# Designing a nanobody against an AraC-type DNA-binding domain

The target is an AraC-type DNA-binding domain-containing protein from Bacillota, possibly just one domain of it.

Target sequence: MWDYFKPELTKRLSELSVDDSTSARVRSILTELLPSGEFTIDDVAKKLGYSKRTLQRKLSSENSTFQKQLNSTREVLALNYLQNTDMTTSDIAYLLGYQEFNSFLRAFSIWKGMSISEYREKMNK

Starting nanobody: EVQLVESGGGLVQTGDSLRLSCAASGSLSGAYWAAWFRQAPGKQRELVARVTRSGSTQYADFAKVRFTISRDTAKQTVYLQMSSLRPEDTAVYYCAVVKGLLLYWGQGTQVTVSS

The site has a patch running from Pro35 to Glu38, a helical stretch bearing Asp91, Tyr94 and Leu95, and a neighbouring segment with Gln99, Glu100 and Asn102. Numbering is sequential along each chain and follows no antibody scheme.

All structures and changes in binding here are computed, and none is measured. Each mutant is made from, and compared with, the baseline: the best design so far.

## 1. W33Y

Problem: The nanobody's Trp33, in CDR1, grazes the target's Pro35, Ser36, Gly37 and Tyr94. Can a smaller aromatic residue replace it?

Solution: The mutant is expected to be a weaker binder and is set aside. It has no reliable placement on the target. Tryptophan's broad ring system may matter more than its light contacts suggest.

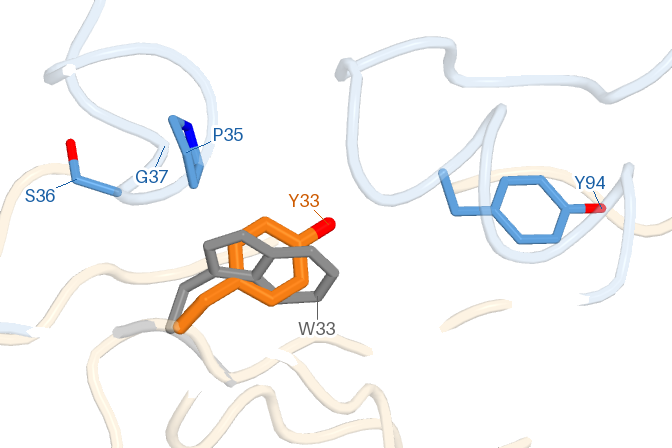
W33Y laid onto the baseline pose near target Pro35, Ser36, Gly37 and Tyr94, with the old side chain gray, the new one orange and target residues blue. In every panel, a dashed line is a polar contact in that particular model; the text follows the consensus of the predictions, so the two can differ.

## 2. S56Y

Problem: Ser56, in CDR2, just reaches the target's Glu38. What does a much larger side chain do here?

Solution: Predicted binding is about the same, so serine stays. Tyr56 rests against Glu38, but a ring beside a charged, flexible side chain may gain little.

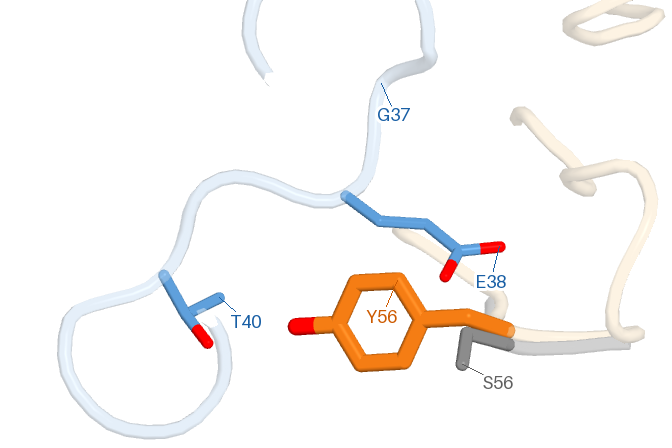
S56Y beside target Gly37, Glu38 and Thr40.

## 3. Y59A

Problem: Tyr59, in CDR2, only brushes the target's Gln99. What happens when it is cut back to alanine?

Solution: A far weaker binder is expected, and tyrosine is kept. No dependable pose emerges. So slight a contact does not explain this; the ring may support the nanobody's own structure.

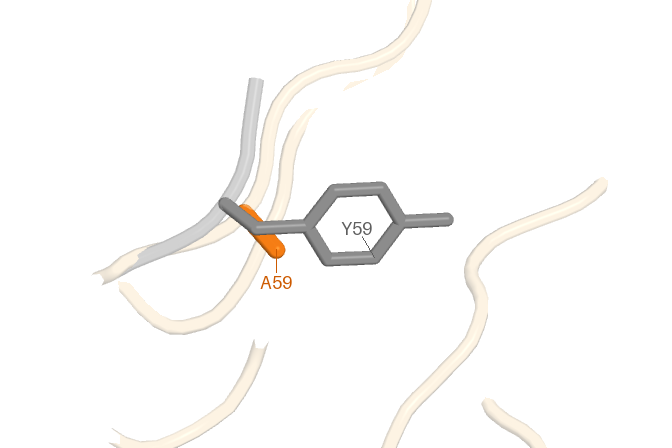
Y59A laid onto the baseline pose, with no target residue close enough to draw.

## 4. Y32F, T52N and G100L

Problem: Tyr32 in CDR1 lies against the target's Pro35 and Ser36. Thr52 in CDR2 meets the target's Gly37 and Glu38, hydrogen-bonding to the latter, while Gly100 in CDR3 has no lasting contact. How do these substitutions fare together?

Solution: This mutant is expected to bind much more weakly and is dropped. Its position on the target is uncertain. Disturbing the bond to Glu38 is a possible cause, but no substitution can be singled out.

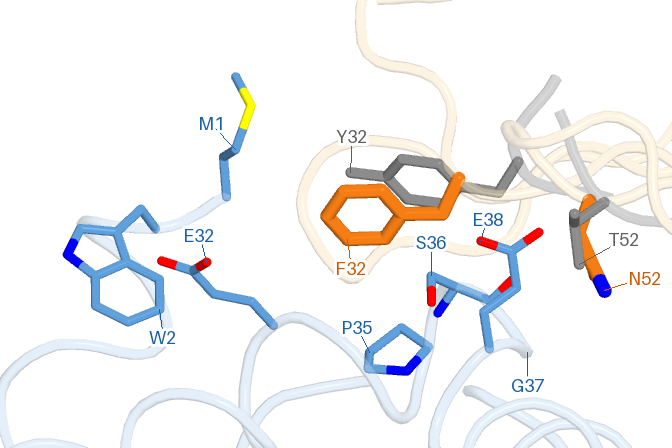
T52N and Y32F near target Met1, Trp2, Pro35, Ser36, Gly37 and Glu38.

## 5. Y32F, R53K and G100R

Problem: Tyr32 sits on the target's Pro35 and Ser36, Arg53 in CDR2 skims its Glu38, and Gly100 has no regular partner. What follows from this combination?

Solution: Again a far weaker binder is expected, with no trustworthy pose, and the baseline stands. This mutant and the previous one both remove Tyr32's hydroxyl and the flexible Gly100, but neither isolates a cause.

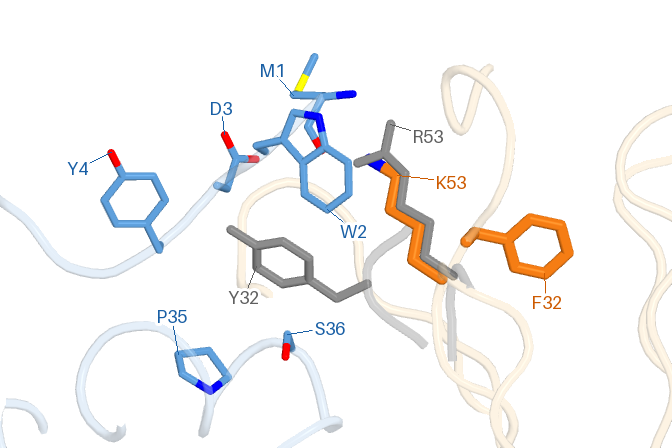
R53K and Y32F laid onto the baseline pose near target Met1, Trp2, Pro35 and Ser36.

## 6. S54D

Problem: Ser54, in CDR2, hydrogen-bonds to the target's Glu38 through both backbone and side chain. Can aspartate do the same job?

Solution: Serine stays, since the mutant is expected to be a much weaker binder. The complex cannot be modelled convincingly. Aspartate probably hurts by replacing a hydrogen-bond donor with a negative charge beside an acidic residue.

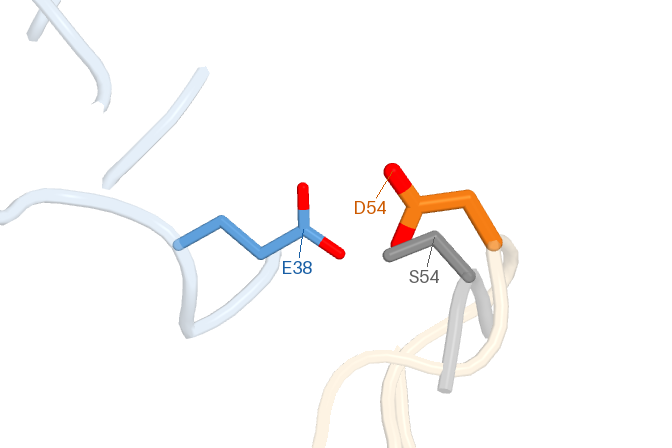
S54D beside target Glu38.

## 7. T52W

Problem: Thr52 nestles against the target's Gly37 and Glu38 and hydrogen-bonds to Glu38. What does tryptophan make of this spot?

Solution: Predicted binding falls sharply, and the substitution is discarded. No clear pose remains. The large ring likely crowds the target loop while giving up threonine's hydroxyl.

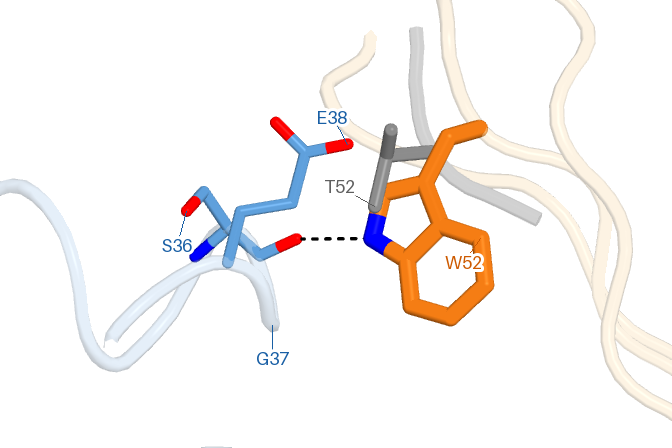
T52W near target Ser36, Gly37 and Glu38.

## 8. L102R

Problem: The nanobody's Leu102, in CDR3, makes no consistent contact with the target. Does a positive charge here matter?

Solution: The mutant is expected to be a stronger binder and becomes the baseline. Arg102 has no consistent partner either, so contacts do not explain the gain. Arginine may suit an exposed position better, or be attracted from a distance by the site's acidic residues.

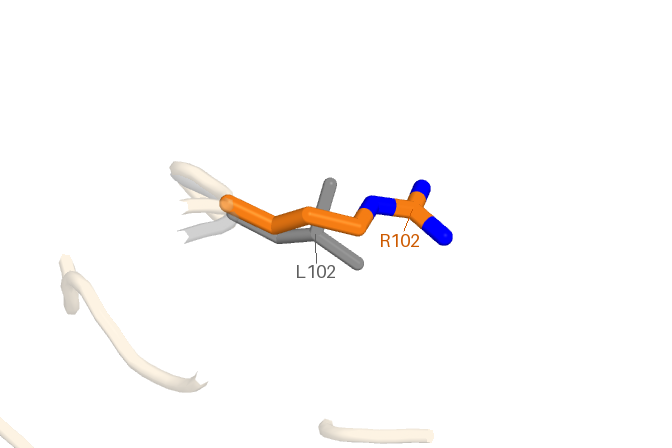
L102R, with no target residue close enough to draw.

## 9. W33I

Problem: In the current baseline, Trp33 hydrogen-bonds to the backbone of the target's Pro35. How does a branched aliphatic side chain compare?

Solution: The expectation is a far weaker binder, so tryptophan remains. The mutant lacks a credible pose. Isoleucine cannot donate that bond, and since tyrosine also falls short, tryptophan's size and shape probably count too.

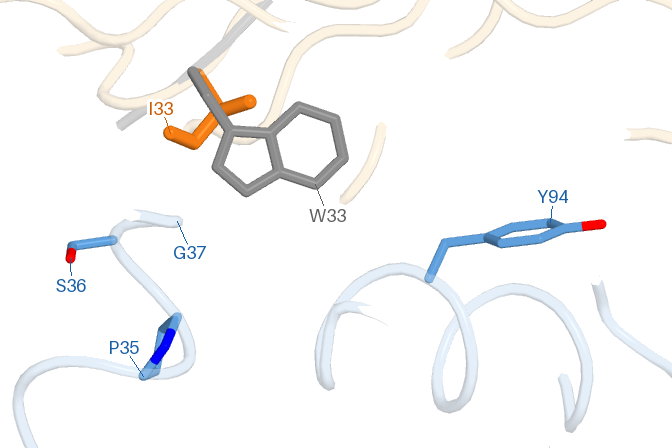
W33I laid onto the baseline pose near target Pro35, Ser36, Gly37 and Tyr94.

## 10. Y32N, Q58L and G100N

Problem: Tyr32 leans on the target's Pro35 and Ser36, Gln58 in CDR2 grazes its Gln99, and Gly100 has no persistent contact. What is their joint effect when substituted?

Solution: A stronger binder is expected, and all three substitutions enter the baseline. Asn32 rests on Pro35, Leu58 still grazes Gln99, and Asn100 brushes the target's Trp2. The nanobody's Arg50 also gains a hydrogen bond to the backbone of target Gly37. That bond may help, though credit cannot be divided among the substitutions.

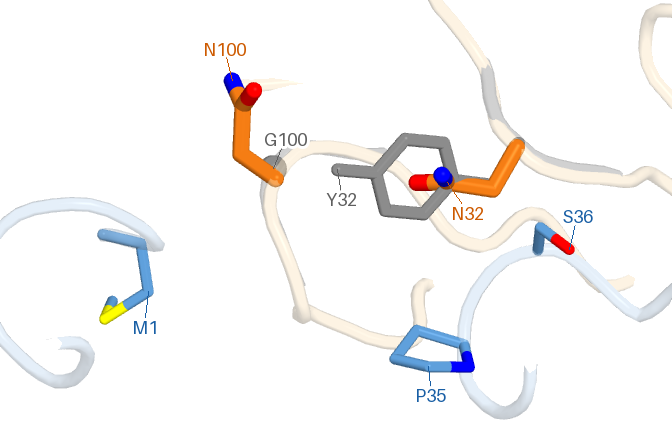
Y32N and G100N near target Met1, Pro35 and Ser36.

## 11. R102Y

Problem: The nanobody's Arg102 has no fixed partner on the target. What changes with tyrosine in its place?

Solution: This mutant is expected to be a weaker binder, so arginine is retained. Tyr102 reaches the target's Met87, but framework Gln44 loses its hydrogen bond to target Glu100 and its packing against Glu100 and target Asn102. The new contact apparently cannot offset these losses and the missing charge.

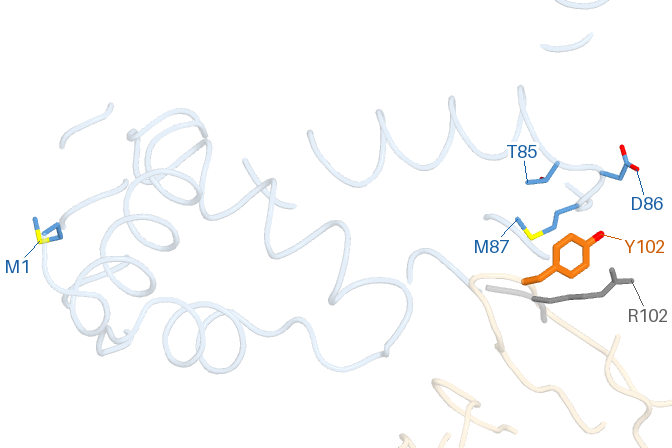
R102Y near target Met1, Thr85, Asp86 and Met87.

## 12. N32Q

Problem: Asn32 sits against the target's Pro35. What does lengthening it by one methylene do?

Solution: Expected binding is essentially unchanged, and asparagine stays. Gln32 touches both Pro35 and Ser36, and the nanobody's Arg102 now meets the target's Met1. The position seems to accept either amide, with no evident reward for the added contacts.

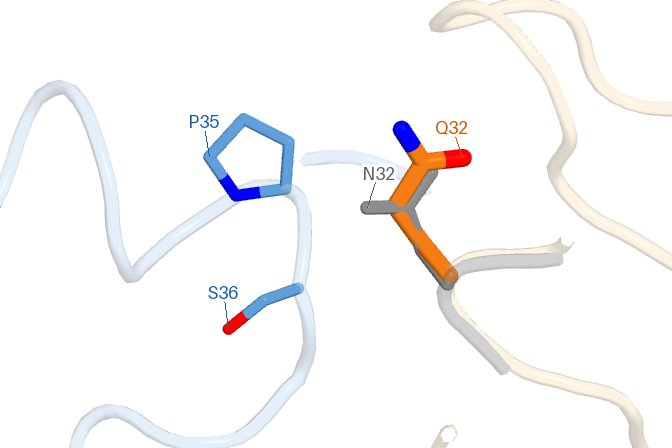
N32Q beside target Pro35 and Ser36.

## 13. N100T

Problem: The nanobody's Asn100 lightly touches the target's Trp2. How does threonine behave there?

Solution: The mutant is expected to bind about as well as the baseline, which is kept. Thr100 has no lasting contact, while Gln44 trades a hydrogen bond to target Asn102 for one to the backbone of target Phe101. The touch on Trp2 appears dispensable.

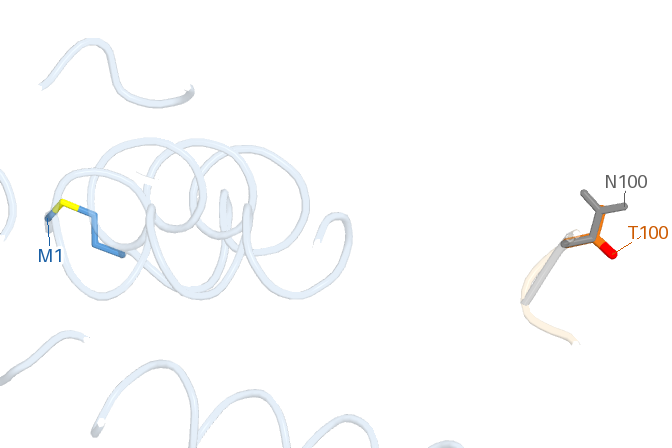
N100T near target Met1.

## 14. R102F

Problem: The baseline's Arg102 holds no steady contact with the target. What about a ring without tyrosine's hydroxyl?

Solution: A much weaker binder is expected, with no reliable pose, and arginine stays. Arginine outperforms leucine, tyrosine and phenylalanine here, suggesting a preference for a charged, water-friendly side chain.

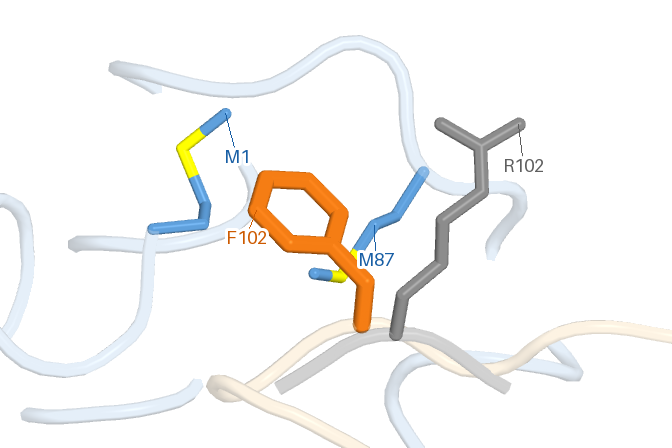
R102F near target Met1 and Met87.

## 15. V98A

Problem: Valine at nanobody position 98, in CDR3, presses against the target's Leu95. What happens when this side chain shrinks?

Solution: The mutant is expected to be a stronger binder and is the new baseline. Ala98 only grazes Leu95, and the nanobody's Trp33 now packs against that leucine. Trp33 loses its hydrogen bond to the target's Pro35 backbone, while Asn32 gains one. The smaller residue probably leaves room for tryptophan to settle onto a hydrophobic partner.

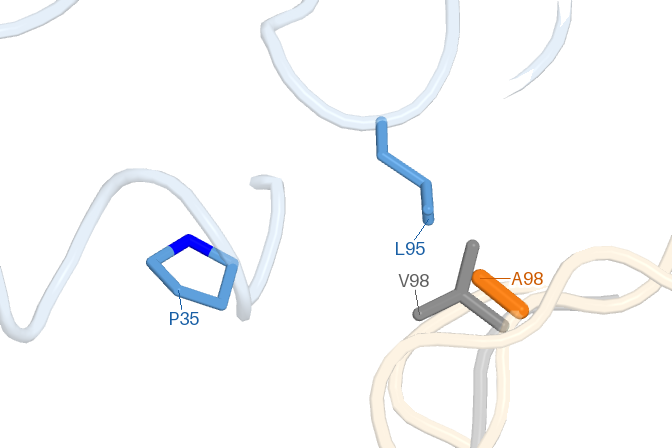
V98A near target Pro35 and Leu95.

## 16. R50S

Problem: Arg50, in CDR2, hydrogen-bonds to the backbone of the target's Gly37. Can a short polar residue substitute?

Solution: Binding is predicted to be far weaker, so Arg50 is kept. The mutant has no convincing pose. Serine is probably too short to reach Gly37, and it removes a positive charge near an acidic surface.

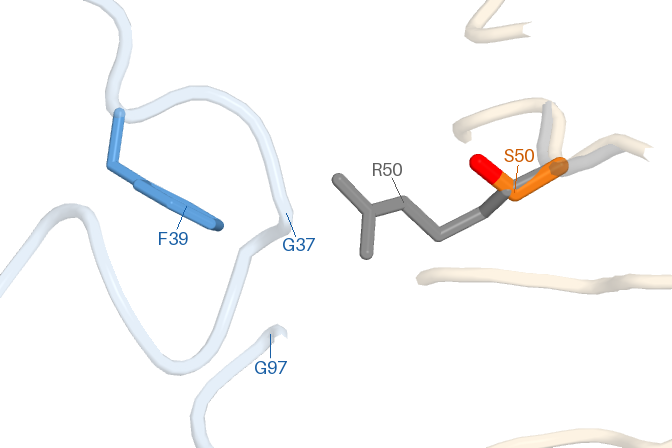
R50S laid onto the baseline pose near target Gly37, Phe39 and Gly97.

## What this target wants

The best design comes from mutant 15 and carries Y32N, Q58L, V98A, G100N and L102R. It is expected to be a far stronger binder than the starting nanobody, and its interface is modelled with confidence.

Final sequence: EVQLVESGGGLVQTGDSLRLSCAASGSLSGANWAAWFRQAPGKQRELVARVTRSGSTLYADFAKVRFTISRDTAKQTVYLQMSSLRPEDTAVYYCAVAKNLRLYWGQGTQVTVSS

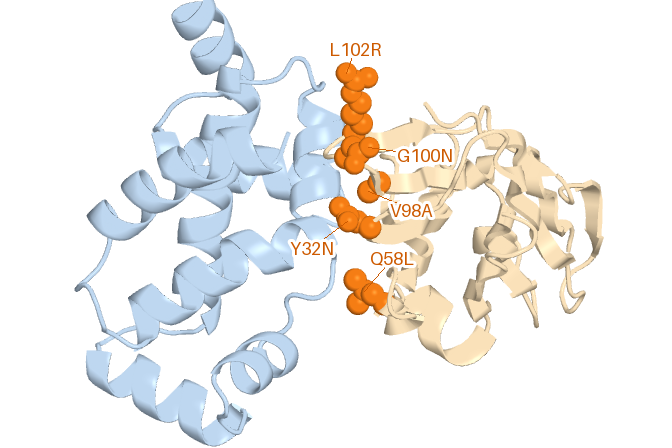
The final complex, with the target pale blue, the nanobody pale orange and side chains that differ from the start as orange spheres.

Around the target's Pro35 to Glu38 patch, the predictions favor hydrogen-bond donors: Arg50 for the Gly37 backbone, and the small hydroxyl residues Thr52 and Ser54 for Glu38. An amide at nanobody position 32 fits against Pro35. At the target's Leu95, they favor Trp33 with a small Ala98 nearby.

The modelled interface also relies on nanobody residues never varied here. Phe37, Leu103 and Trp105 cover target Tyr94, Trp105 hydrogen-bonds to Asp91, and Leu101 meets Trp2 and Pro35. Leu47 pairs backbones with target Gln99, and Gln44 bonds to target Glu100 and Asn102.

The predictions also favor Tyr59 and Arg102 in the nanobody, despite their scant contact. They disfavor bulk at 52, an acid at 54, smaller residues at 33, 50 or 59, and aromatic rings at 102. Extra contact alone, as with Tyr56 or Gln32, brings no predicted gain.